The target is a putative pterin-4-alpha-carbinolamine dehydratase from Chloroflexota.

Target sequence: MSALSQQELAQALETLKGWSLDNDTIVKTYQFENYLAGLAFATTAGTIAEAHNHHPDITIGYRKVTLRFTTHDAGNKITQKDIDVAKAIEAVGYPKT

Starting nanobody, numbered sequentially along the chain: QVQLVESGGGLVQAGGSLRLSCAASGSISSAKSMGWYRQAPGKQRELVATITRDGLIVYADSVKGRFTISRDNAKNTVYLQMNSLKPEDTAVYYCRHVYHIDDDIYEYWGQGTQVTVSS

All structures and outcomes here come from computation, with no laboratory measurement behind them.

## Round 1: S33V

Binder S33, in CDR1, lies against target E14 and hydrogen-bonds to it. With S33V, the modelled interaction gets much weaker. No reliable binding pose emerges, probably because valine lacks the hydroxyl that suits a glutamate partner.

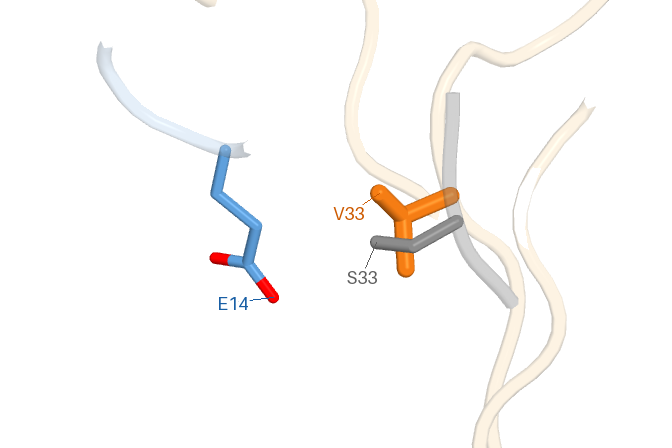
S33V beside target E14, with the old side chain gray, the new one orange and the target blue. In every panel, a dashed line is a polar contact in that particular model; the discussion ignores those that don't recur across predictions.

## Round 2: D54N, L56G, V58A

These mutations fall in CDR2. D54 rests on target S20 and L21, L56 on target Q6, L9, A10 and L21, and V58 on target Q6 and Q7. The variant ranks far lower and has no convincing pose. Shrinking two hydrophobic side chains may cost packing, though their effects cannot be separated from D54N.

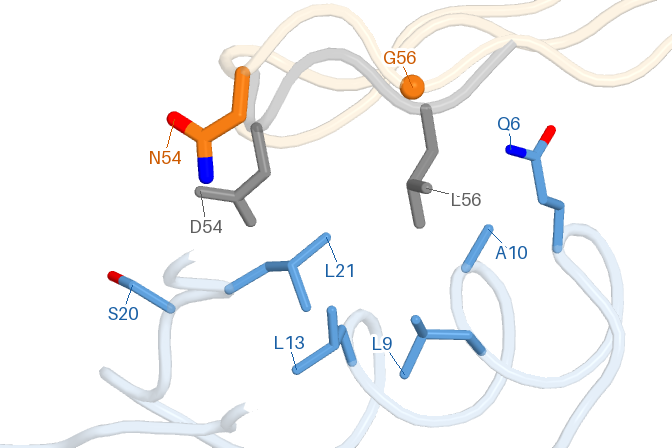
D54N and L56G near target L9, A10, S20 and L21, overlaid on the earlier pose.

## Round 3: I57F, R96Y, D103A

Binder I57 grazes target Q6. In CDR3, R96 forms a salt bridge with target E14, while D103 hydrogen-bonds to target T97 and, through its backbone, K17. The combination is predicted to be very damaging, leaving the placement uncertain. Losing two charged side chains with polar partners is a plausible cause.

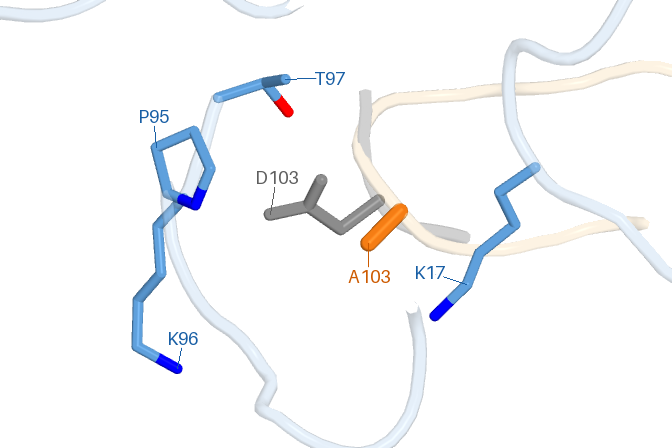
D103A near target K17 and T97, overlaid on the earlier pose.

## Round 4: I57S

I57S replaces the CDR2 isoleucine that only brushes target Q6. It comes out far behind in the prediction, without a dependable pose. So slight a contact does not explain the loss.

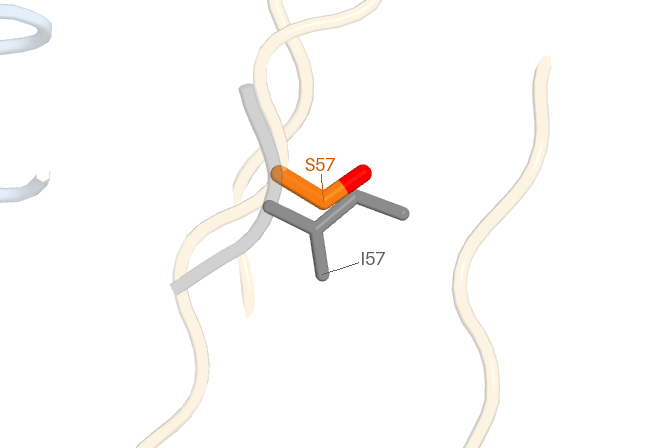
I57S, with no target residue close enough to draw.

## Round 5: D54N

D54N alone swaps a carboxylate for an amide beside target S20 and L21. The design ranks far lower and finds no clear placement. Since the two residues are similar in size, charge or hydrogen-bonding pattern may matter here.

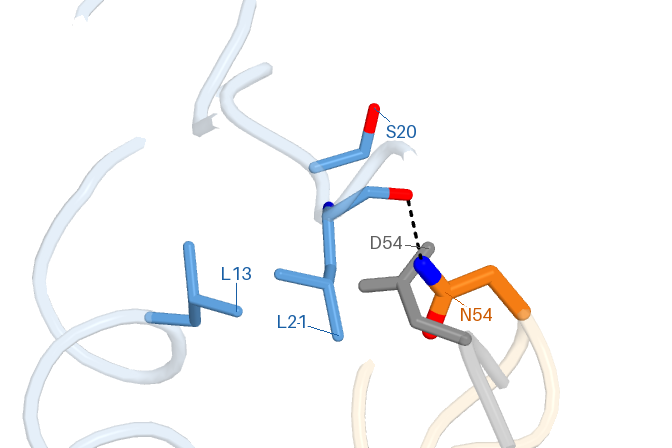
D54N beside target L13, S20 and L21.

## Round 6: I105F

Binder I105, in CDR3, sits against target T15 and K17. I105F makes the modelled interaction much weaker, and the pose becomes unreliable. An aromatic ring may fit poorly in the space isoleucine fills.

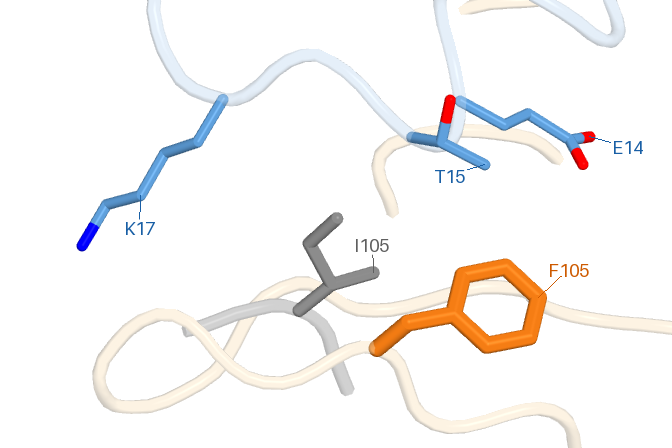
I105F beside target E14, T15 and K17.

## Round 7: V58A, I105T, E107K

Binder V58 contacts target Q6 and Q7, I105 contacts target T15 and K17, and E107 has no consistent partner. Together the mutations are predicted to be highly damaging, with no trustworthy pose. Reduced hydrophobic contact could be responsible, but so could the charge reversal.

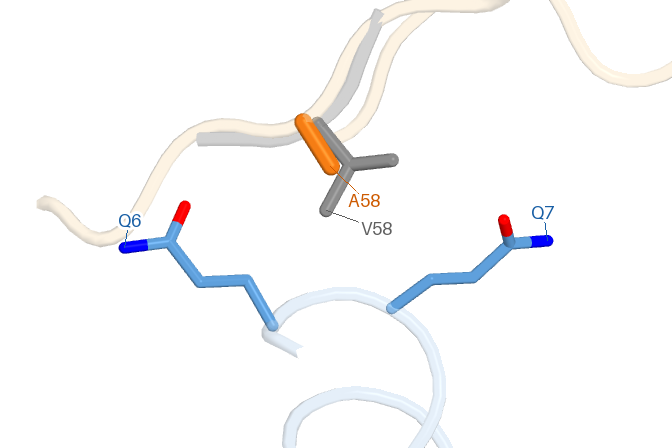
V58A near target Q6 and Q7, overlaid on the earlier pose.

## Round 8: L56R

Binder L56 nestles among Q6, L9 and A10 of the target's helix and L21 of its strand. L56R ranks far lower, and its placement is unresolved. This largely nonpolar patch probably accommodates a long, charged side chain poorly.

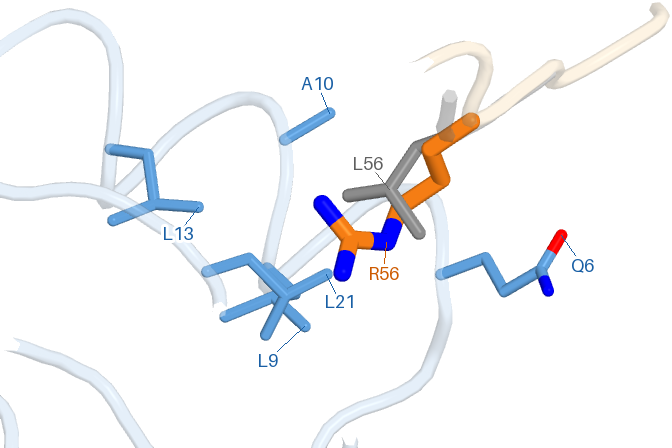
L56R near target L9, A10 and L21, overlaid on the earlier pose.

## Round 9: D54Q, L56T, D104E

Binder D54 and L56 meet the target around L21, while D104 skims target K17. The variant falls far behind in the prediction and lacks a credible pose. D54Q removes a charge, as D54N does, and L56T offers less nonpolar surface, so either might contribute.

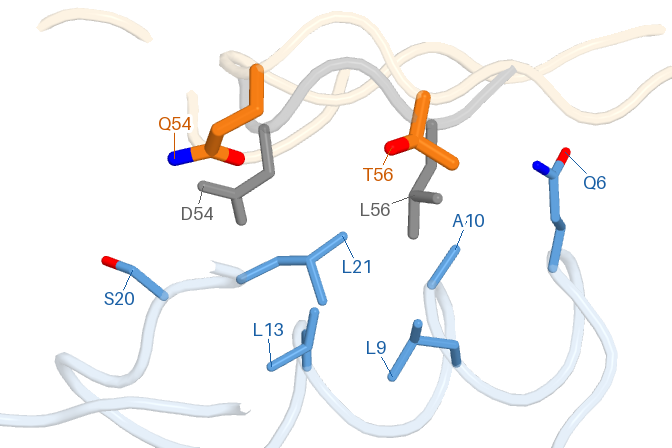
L56T and D54Q near target A10, S20 and L21, overlaid on the earlier pose.

## Round 10: L56H

L56H puts an imidazole ring where leucine meets target Q6, L9, A10 and L21. The modelled interaction weakens sharply, with no settled pose. As with arginine, a more polar, differently shaped side chain seems ill suited to this patch.

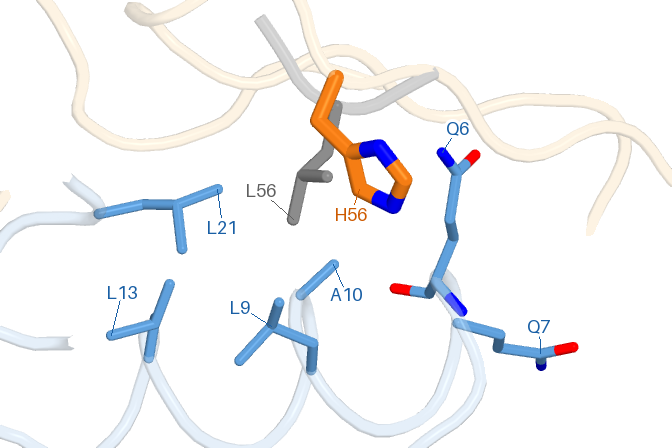
L56H near target L9, A10 and L21, overlaid on the earlier pose.

## Round 11: S33P, L56F, I105P

One mutation falls in each CDR: S33 bonds to target E14, L56 covers the patch around target L21, and I105 touches target T15 and K17. The design ranks far lower and cannot be placed reliably. Prolines may distort the loops, and the other changes in side-chain chemistry or shape may add to that.

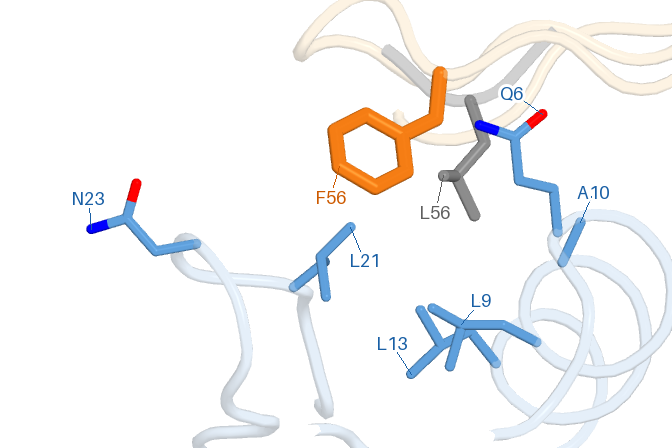
L56F beside target L9, A10 and L21.

## Round 12: V58L

V58L lengthens the binder side chain lying against target Q6 and Q7. It comes out behind in the prediction. Leucine keeps both contacts, and binder D102 gains a backbone hydrogen bond to target T97, so the contacts do not account for the decline.

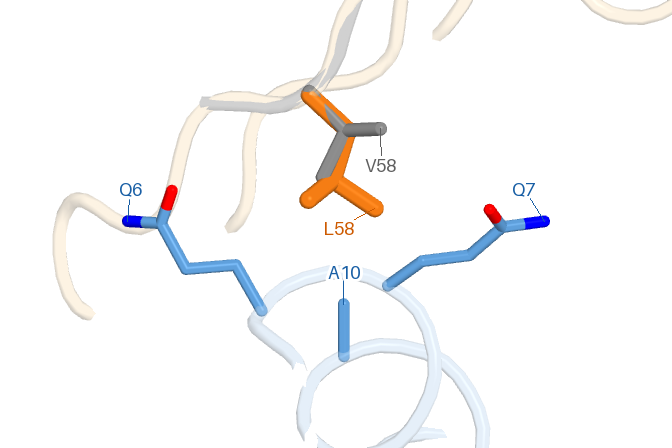
V58L beside target Q6, Q7 and A10.

## Round 13: D54E, R96W, I105V

Binder D54 touches target S20 and L21, R96 pairs with target E14, and I105 meets target T15 and K17. These mutations are predicted to be severely damaging, and no firm pose remains. Tryptophan cannot replace the salt bridge, though the two conservative swaps may also matter.

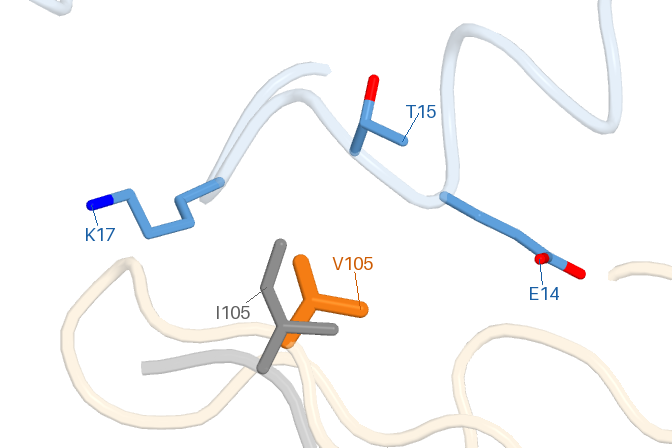
I105V near target E14, T15 and K17, overlaid on the earlier pose.

## Round 14: L56Q, D102G, D104E

Binder L56 fills the patch around target L9 and L21, whereas D102 and D104 only graze target T97 and K17, respectively. The modelled interaction gets far weaker and the pose is uncertain. Polar glutamine at 56 is a likely contributor, given the arginine and histidine results.

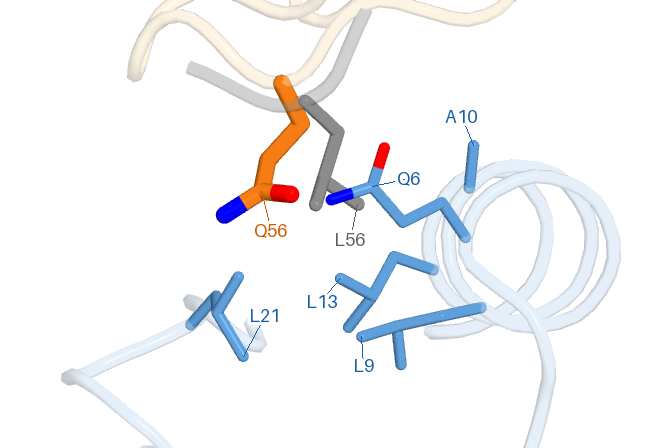
L56Q near target L9, A10 and L21, overlaid on the earlier pose.

## Round 15: M34A

Binder M34, in CDR1, makes no lasting contact with the target. M34A ranks higher, replacing the starting nanobody as the best design so far. Alanine makes no steady contact either, so the effect may be indirect, perhaps through how the loop sits.

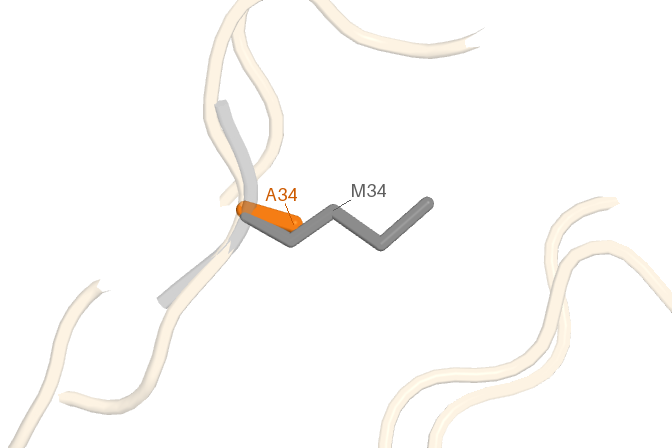
M34A, with no target residue close enough to draw.

## Round 16: K32R, T52L, D104G

In the M34A design, binder K32 lies against target L13 and hydrogen-bonds to the backbone of target W19. T52 lightly touches target A10, and D104 grazes target K17. The modelled interaction gets stronger, and all three mutations join the best design so far.

R32 keeps the W19 bond but loses the L13 contact, while L52 packs against both A10 and L13. G104 still skims K17, and binder D103 loses its contacts with target T97. Better coverage of the helix's nonpolar face may explain the gain, although this round cannot assign credit.

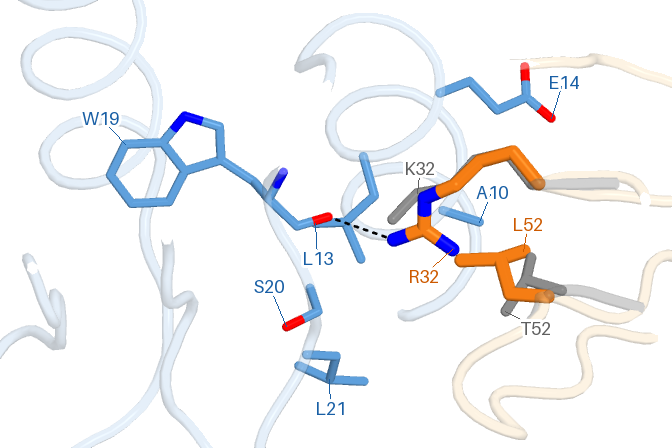
K32R and T52L beside target A10, L13 and W19.

## Round 17: L52V

L52V shortens the binder side chain spanning target A10 and L13. It ranks lower than the best design so far, so leucine stays. Valine retains A10 but no longer reaches L13, and binder I105 loses contact with target K17. This suggests that leucine's extra reach is useful.

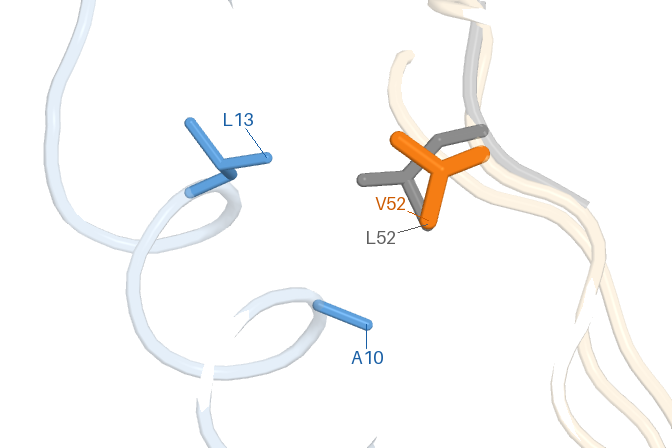
L52V beside target A10 and L13.

## The overall best design

The round 16 design carries K32R, M34A, T52L and D104G. It ranks far above the start, and its predicted interface is moderately confident.

Final sequence: QVQLVESGGGLVQAGGSLRLSCAASGSISSARSAGWYRQAPGKQRELVATILRDGLIVYADSVKGRFTISRDNAKNTVYLQMNSLKPEDTAVYYCRHVYHIDDGIYEYWGQGTQVTVSS

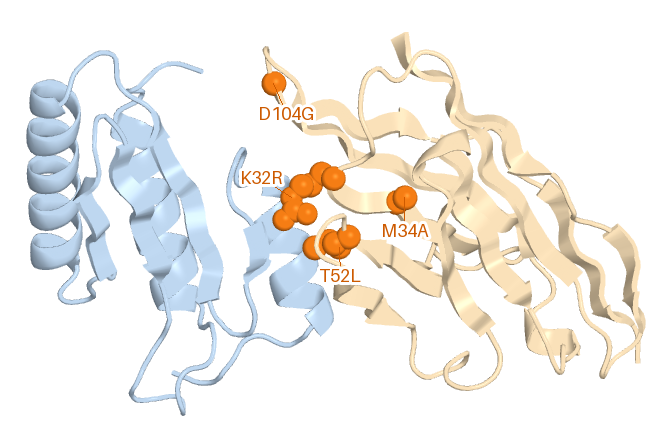
The final complex, with the target pale blue, the binder pale orange and the changed side chains as orange spheres.

## What this target wants

The predictions favor aliphatic side chains along the target's helix: leucine at binder position 52 for A10 and L13, leucine at 56 for the patch around L9 and L21, and valine at 58 for Q6 and Q7. Binder I105 covers target T15 and K17.

They also favor polar partners for target E14, with a hydroxyl at binder position 33 and probably a positive charge at 96, which is never changed alone. Binder H100 and R32 hydrogen-bond to the target backbone at E14 and W19, respectively, and D54 does so at L21. The backbones of binder I101 and D102 engage target K17.

The substitutions to avoid in these predictions are valine at 33 or 52, asparagine at 54, arginine or histidine at 56, leucine at 58 and phenylalanine at 105. Positions with little target contact count too: the predictions prefer alanine to methionine at 34, and isoleucine to serine at 57.